Designing a minibinder against Salinicoccus shikimate kinase

This site on shikimate kinase from Salinicoccus mixes hydrophobic side chains with charged ones and glycine-rich loops. A binder has to cover the nonpolar surface while compensating any polar groups that it cuts off from water. All structures and binding effects described here are inferred by computation, not observed in experiments.

Target sequence: MILVGFMGSGKSTVAKALGERLGLDVMELDAEIYALSGKTIPEIFAEEGEEGFRNYEYRVLSSACENDGIISTGGGIITHDDSYEMIRKTDRKVIFLNATFDSLYERISDDNSRPLASQPREHVKALYDSRIERYRNAADHEVDTACGLEDTVEAILNLTR

Starting binder, a helical protein of 63 residues: HLSIEERRAEVVRRLAERYGKTMAELMGILMTDEQVEEIERILNAEDEEALREAVAPFIQMIV

In silico complex, binder last:
Amino acid sequence: MILVGFMGSGKSTVAKALGERLGLDVMELDAEIYALSGKTIPEIFAEEGEEGFRNYEYRVLSSACENDGIISTGGGIITHDDSYEMIRKTDRKVIFLNATFDSLYERISDDNSRPLASQPREHVKALYDSRIERYRNAADHEVDTACGLEDTVEAILNLTR
Amino acid sequence: HLSIEERRAEVVRRLAERYGKTMAELMGILMTDEQVEEIERILNAEDEEALREAVAPFIQMIV
Repeated sequence: MILVGFMGSGKSTVAKALGERLGLDVMELDAEIYALSGKTIPEIFAEEGEEGFRNYEYRVLSSACENDGIISTGGGIITHDDSYEMIRKTDRKVIFLNATFDSLYERISDDNSRPLASQPREHVKALYDSRIERYRNAADHEVDTACGLEDTVEAILNLTR
Repeated sequence: HLSIEERRAEVVRRLAERYGKTMAELMGILMTDEQVEEIERILNAEDEEALREAVAPFIQMIV
């Protein structure tokens, strides 16, 4: 199972809850990139460029797809053509965790631990709008997260039954 | 003499040399006018540590 969605959609939280319910490992791709490279994502961009990052991301996604775990992806994974095509072609279930932009922006703005929590709504909306179609085109199912964590997890479990 | 829009485009071009075209264009979408001016100052000062610190949040949000 692969979870995709914009920042603030709750991918990591939902992935953790699903992993507990299903007895499956959770693979956070950002953590896997760090484990593989020994570098943070900004360090990868600074030292190896965009192509270096795409190579790490593609490799960890490919490796994660060989296991039966829950894959939590970065919000921008669908912007890289090779990773996007792998997600589109996989036989794994791809779940788009969606919410209204207003809900996503509130979650981002209220979380002081997030980088750029104070970014203007308009600028974040432009990023959101640039991504929404690829999330939909990559996903087998779209799940509305407005109902909260427990209902979101139950909705996903019903799709897998 | 350059407008903020022209300065934004130039900052994006300079960032693309270091971080790639796609990443730089997305950073340009996210940056406020004040952030464009700040990053422009850092680029002009050639302070690589400050640049990495200033762009890291954008990279993290975008990826």

Each design adds mutations to the reference, the best binder so far, beginning with the starting sequence. Mutations carry forward only when a design becomes the new reference.

Problem: True or false: compared with the reference, F58L changes predicted binding very little.

Solution: False; predicted binding deteriorates sharply. Phe58, in the binder's fourth helix, rests against target Leu116, and with leucine there the binder has no reliable placement. Losing the broad aromatic surface may be more than the starting interface can bear.

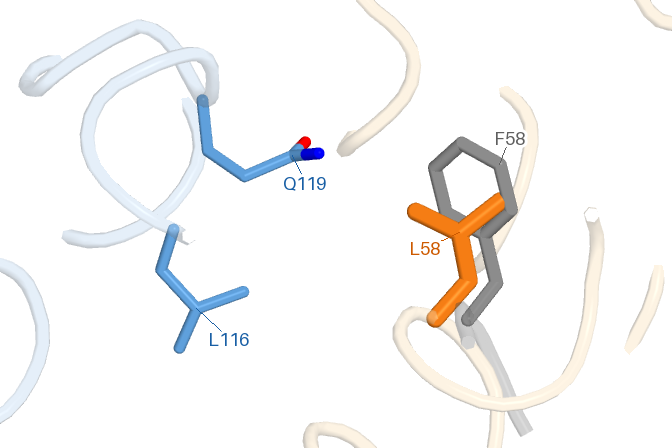
F58L near target Leu116 and Gln119, with the old side chain gray, the new one orange and target residues blue. In every panel, a dashed line is a polar contact in that particular model; the text follows the consensus of the predictions, so the two can differ.

Problem: Does L26D+F58L retain less predicted affinity than the reference?

Solution: No, it is predicted to hold far more, and it becomes the reference. In the binder's second helix, Leu26 only grazes target Leu127 and Arg131, whereas Asp26 lies against Leu127 and forms a salt bridge with Arg131. Binder Leu58 gives up the packing on target Leu116 and just brushes Gln119. Since F58L alone fares badly, the gain points to L26D, probably through its charge pairing.

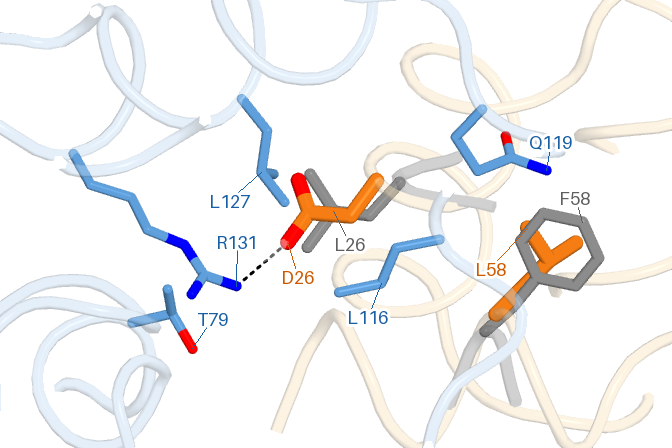
L26D+F58L with target Leu116, Gln119, Leu127 and Arg131.

Problem: Is Q60M+V63L expected to bind less well than the reference?

Solution: Yes, much less well in the prediction. In the binder's fourth helix, Gln60 contacts target Pro42, while Met60 only skims Ile41 and Pro115. The binder's terminal Leu63 keeps valine's contacts with target Ile41, Phe45 and Phe53 and its backbone hydrogen bond to Gly76. Elsewhere, binder Tyr19, Thr22 and Arg52 lose contacts, suggesting a shift that either mutation could cause.

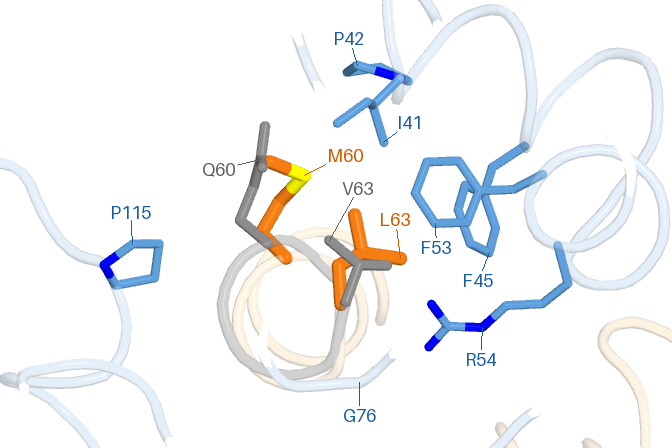
Q60M+V63L with target Ile41, Pro42, Phe45, Phe53, Gly76 and Pro115.

Problem: True or false: M23F+I29Y leaves modelled binding close to that of the reference.

Solution: False; modelled binding deteriorates. In the binder's second helix, Phe23 preserves methionine's contacts with target Phe45 and Glu50. Binder Tyr29 still meets target His123 and Ala126 but trades Leu127 for Ser130. Exchanging a hydrophobic partner for a polar one may be costly, although the two mutations cannot be separated.

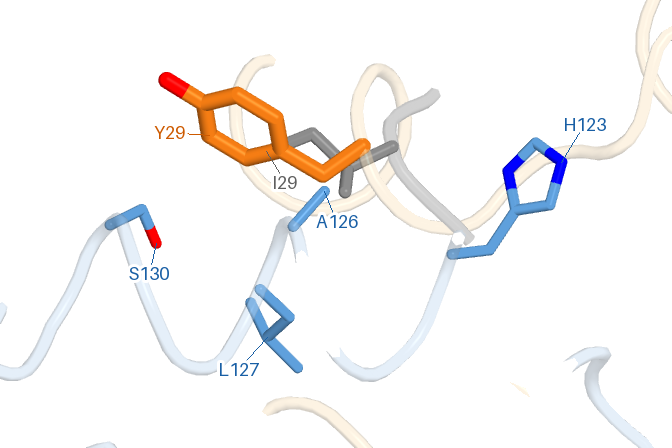
I29Y with target His123, Ala126, Leu127 and Ser130.

Problem: Does I29E+L30F retain less computed affinity than the reference?

Solution: Yes, its computed affinity is far lower. Binder Ile29 and Leu30 together cover target Val124, Ala126 and Leu127, and both backbones hydrogen-bond to His123. The variant finds no dependable binding position. A carboxylate beside this nonpolar patch, a bulky ring within it, or both could be responsible.

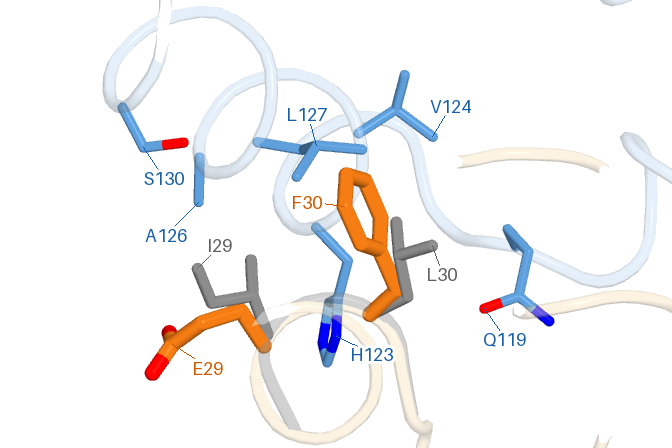
I29E+L30F laid onto the reference pose, with target His123, Val124, Ala126 and Leu127.

Problem: Is I62Y predicted to bind less well than the reference?

Solution: Yes, predicted binding is far weaker. Ile62, in the binder's fourth helix, hydrogen-bonds to target Arg131 through its backbone. With tyrosine, no convincing complex emerges, perhaps because there is too little room for a large ring.

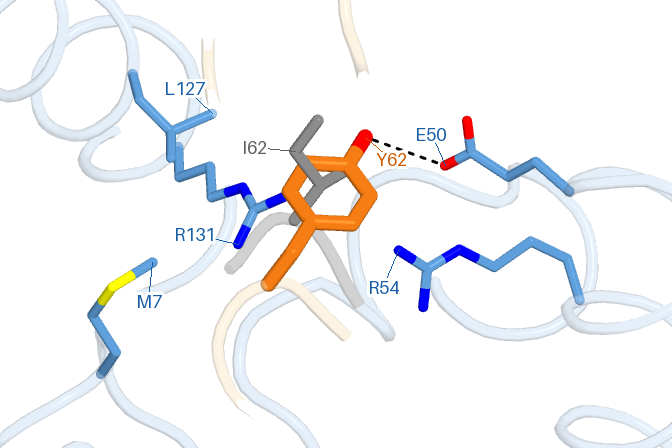
I62Y with target Met7, Glu50, Arg54, Leu127 and Arg131.

Problem: True or false: relative to the reference, M23H+L58H makes little difference to computed binding.

Solution: False; computed binding falls steeply. Like methionine, binder His23 lies against target Phe45 and Glu50 and hydrogen-bonds to the latter. Binder position 58 still scarcely reaches target Gln119, while binder Leu30 loses its backbone bond to target His123. A polar imidazole may suit the phenylalanine surface less than methionine does, but neither mutation is tested alone.

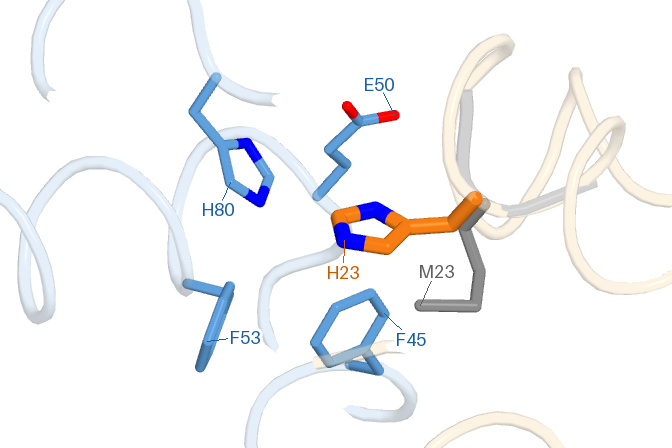
M23H with target Phe45, Glu50, Phe53 and His80.

Problem: Does D26A+M31Q retain less predicted affinity than the reference?

Solution: Yes, it is predicted to retain far less. Alanine removes the carboxylate that pairs with target Arg131, and glutamine replaces a binder loop methionine whose backbone bonds to target His123. The variant cannot be placed with confidence. The missing charge is a plausible cause, though M31Q may contribute.

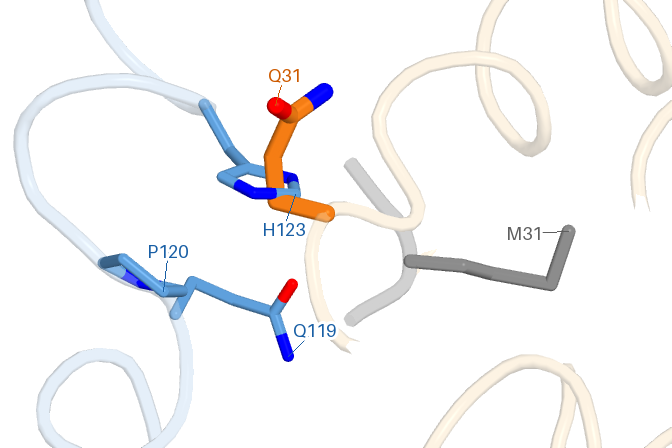
M31Q laid onto the reference pose, with target Gln119, Pro120 and His123.

Problem: Is M23Y+L58A expected to bind less well than the reference?

Solution: Yes, it is expected to bind much less well. Binder Tyr23 keeps methionine's interactions with target Phe45 and Glu50, and binder Ala58 loses only a glancing contact with target Gln119. These small differences do not explain so large a drop.

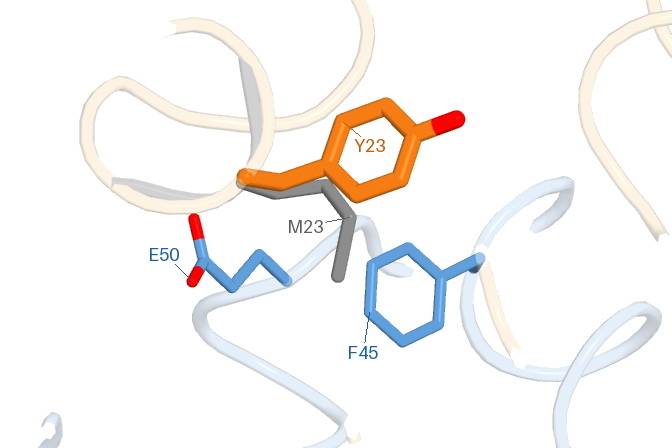
M23Y with target Phe45 and Glu50.

Problem: True or false: compared with the reference, T22S+L30I hardly alters predicted binding.

Solution: False; predicted binding weakens. In the binder's second helix, Thr22 makes a backbone hydrogen bond to target Glu50, whereas Ser22 merely brushes Glu50, Arg54 and Thr79. Binder Ile30 keeps target His123 and Leu127 but loses Val124. Either loss may outweigh a new contact between binder Ile59 and target Pro42.

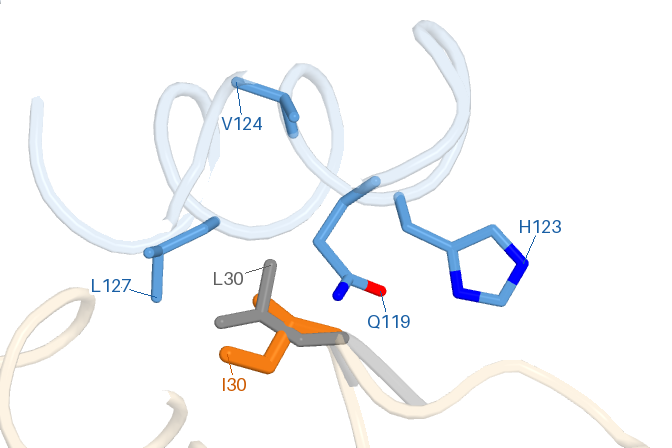
L30I with target Gln119, His123, Val124 and Leu127.

Problem: Does G20K+L58T retain less modelled affinity than the reference?

Solution: Yes, far less in the model. Binder Gly20, in a loop, and Leu58 only graze target Glu50 and Gln119 respectively, yet the variant has no reliable bound arrangement. The contacts offer no explanation. The binder's fold may suffer, since glycine permits unusual turns and threonine is a poor helix former.

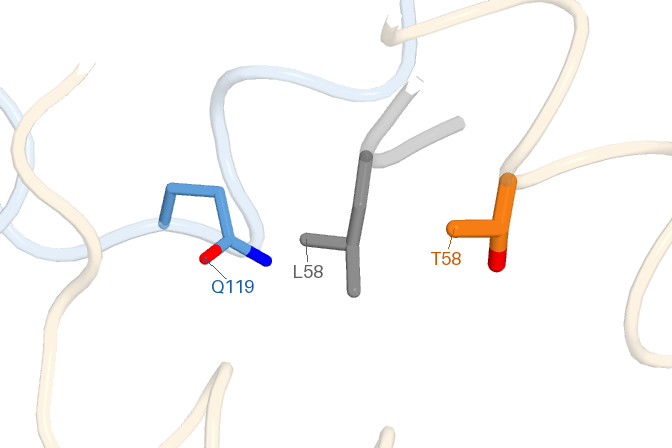
L58T laid onto the reference pose, with target Gln119.

Problem: Is I62F predicted to bind less well than the reference?

Solution: Yes, predicted binding is much poorer. Binder Phe62 keeps isoleucine's backbone bond to target Arg131, so that contact does not account for the result. Taken with I62Y, this suggests that the trouble is ring bulk and not just tyrosine's hydroxyl.

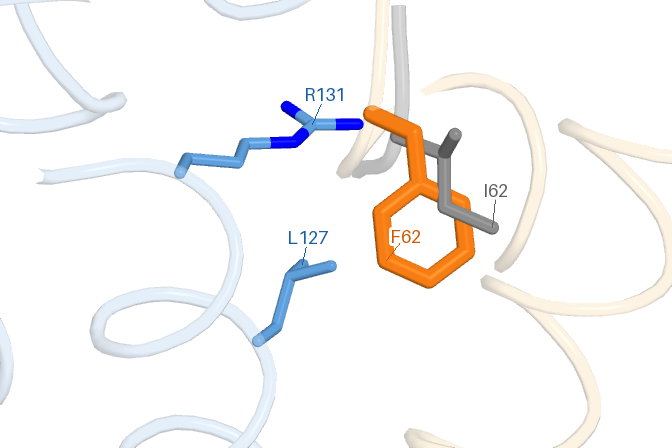
I62F with target Leu127 and Arg131.

Problem: True or false: Y19F+D26N has about the same computed binding as the reference.

Solution: False; computed binding deteriorates greatly. Phe19, in the binder's first helix, preserves tyrosine's contact with target Phe45 and backbone bond to Glu50. Binder Asn26 still meets target Leu127 but forms no salt bridge with Arg131, and binder Ile29 loses its packing on target Leu127. Asparagine is similar in shape to aspartate, so the lost charge is the likelier cause, though Y19F is not excluded.

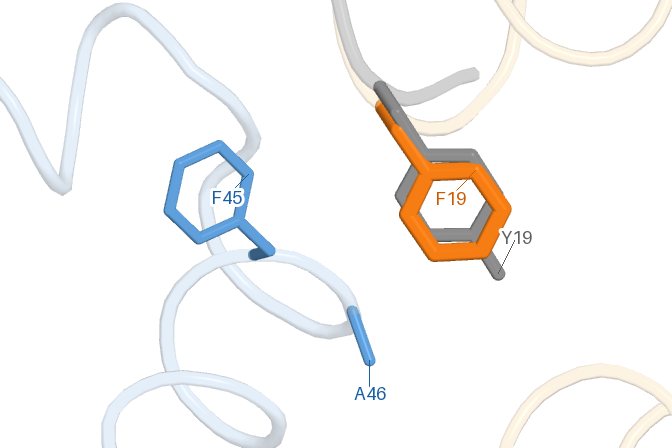
Y19F with target Phe45 and Ala46.

Problem: Does E49A+I62A retain less predicted affinity than the reference?

Solution: No, it is predicted to hold more, and it becomes the reference. Position 49, in the binder's fourth helix, has no lasting target contact before or after. Binder Ala62 keeps the backbone bond to target Arg131, while binder Leu30 loses its bond to target His123. The contacts leave the gain unexplained. A small residue at 62 may fit more easily, or either alanine may stabilize the helix.

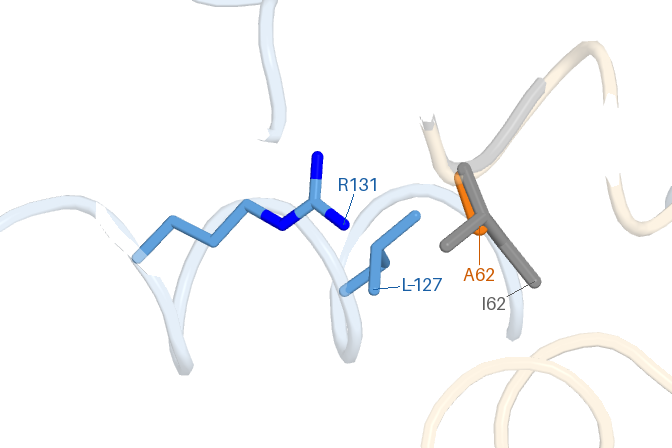
I62A with target Leu127 and Arg131.

Problem: Is D26A+A62I expected to bind less well than the reference?

Solution: Yes, weaker binding is expected. Binder Ala26 loses the salt bridge with target Arg131 and most of the contact with Leu127, while binder Ile62 keeps its backbone bond to that arginine. The backbone of binder Leu30 bonds to target His123 in place of Gln119. The lost ion pair probably matters, but restoring isoleucine may also cost something.

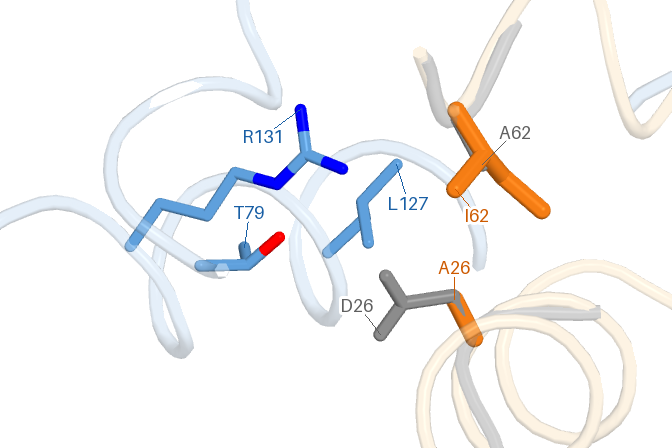
D26A+A62I with target Thr79, Leu127 and Arg131.

Problem: True or false: compared with the reference, D26W changes modelled binding very little.

Solution: False; modelled binding drops sharply. Binder Trp26 still lies against target Leu127 but cannot form the salt bridge with Arg131. Binder Met23 and Ile29 also lose packing, and gains elsewhere, including a salt bridge from binder Arg52 to target Glu47, do not compensate. Hydrophobic bulk appears to be no substitute for charge here.

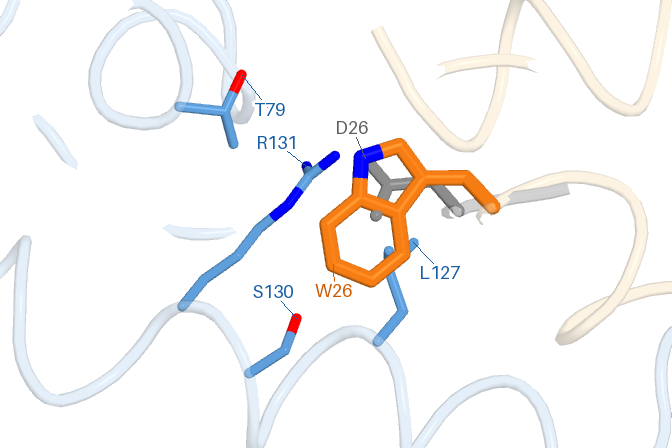
D26W with target Thr79, Leu127, Ser130 and Arg131.

Problem: Does Q60L retain less computed affinity than the reference?

Solution: No, its computed affinity is higher, and it becomes the reference. Binder Gln60 contacts target Pro42 and Leu116, whereas Leu60 nestles among Ile41, Pro42 and Pro115. A branched hydrocarbon seems to suit this nonpolar cluster. Shape may count too, since methionine, tested only alongside V63L, hardly engages it.

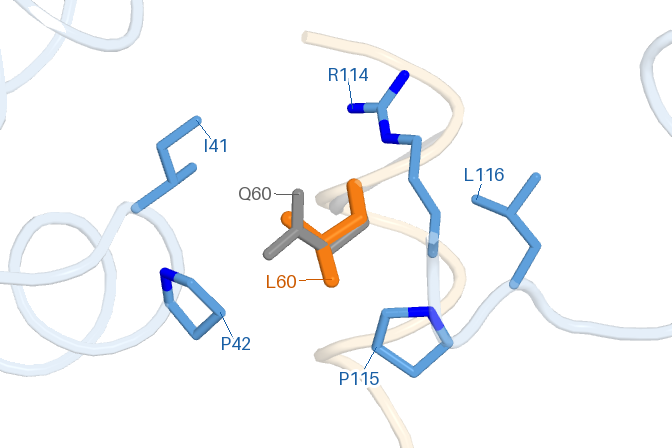
Q60L with target Ile41, Pro42, Arg114, Pro115 and Leu116.

The best design overall is L26D+E49A+F58L+Q60L+I62A. It is predicted to bind far better than the starting binder, and its interface is modelled with confidence.

Final sequence: HLSIEERRAEVVRRLAERYGKTMAEDMGILMTDEQVEEIERILNAEDEAALREAVAPLILMAV

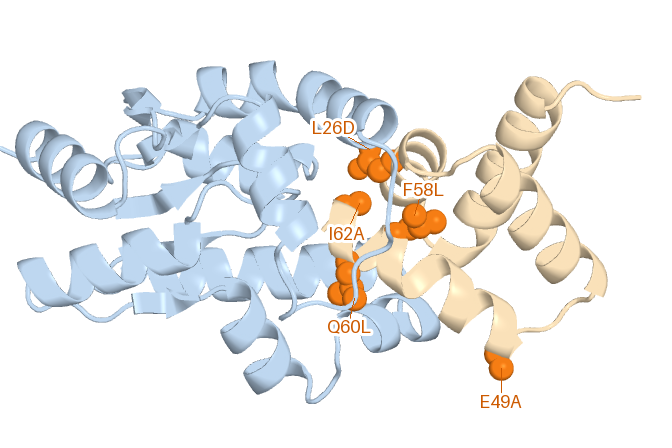
The final complex, with the target pale blue, the binder pale orange and side chains that differ from the start as orange spheres.

The predictions favor a binder that pairs with the charge of target Arg131 and covers the site's nonpolar patches with moderately sized side chains. The clearest preferences are aspartate at binder position 26, for the salt bridge, and leucine at 60, against target Ile41, Pro42 and Pro115. Binder position 62 bonds through its backbone and appears best kept small.

The favored interface also keeps hydrophobic binder Tyr19, Met23, Ile59 and Val63 around target Phe45, and aliphatic binder Ile29 and Leu30 on target Leu127. Binder backbone groups add hydrogen bonds to target Glu50, Gly76, Gln119 and His123. Evidence for these retained side chains is less direct, because they are either untested or changed only in pairs.

The predictions disfavor removing the charge at binder position 26, putting an aromatic ring at 62, and making F58L without L26D. More tentatively, they disfavor rings at 23, 29 and 30, an acid at 29, a larger residue at 63, and replacing the binder's loop glycine at 20.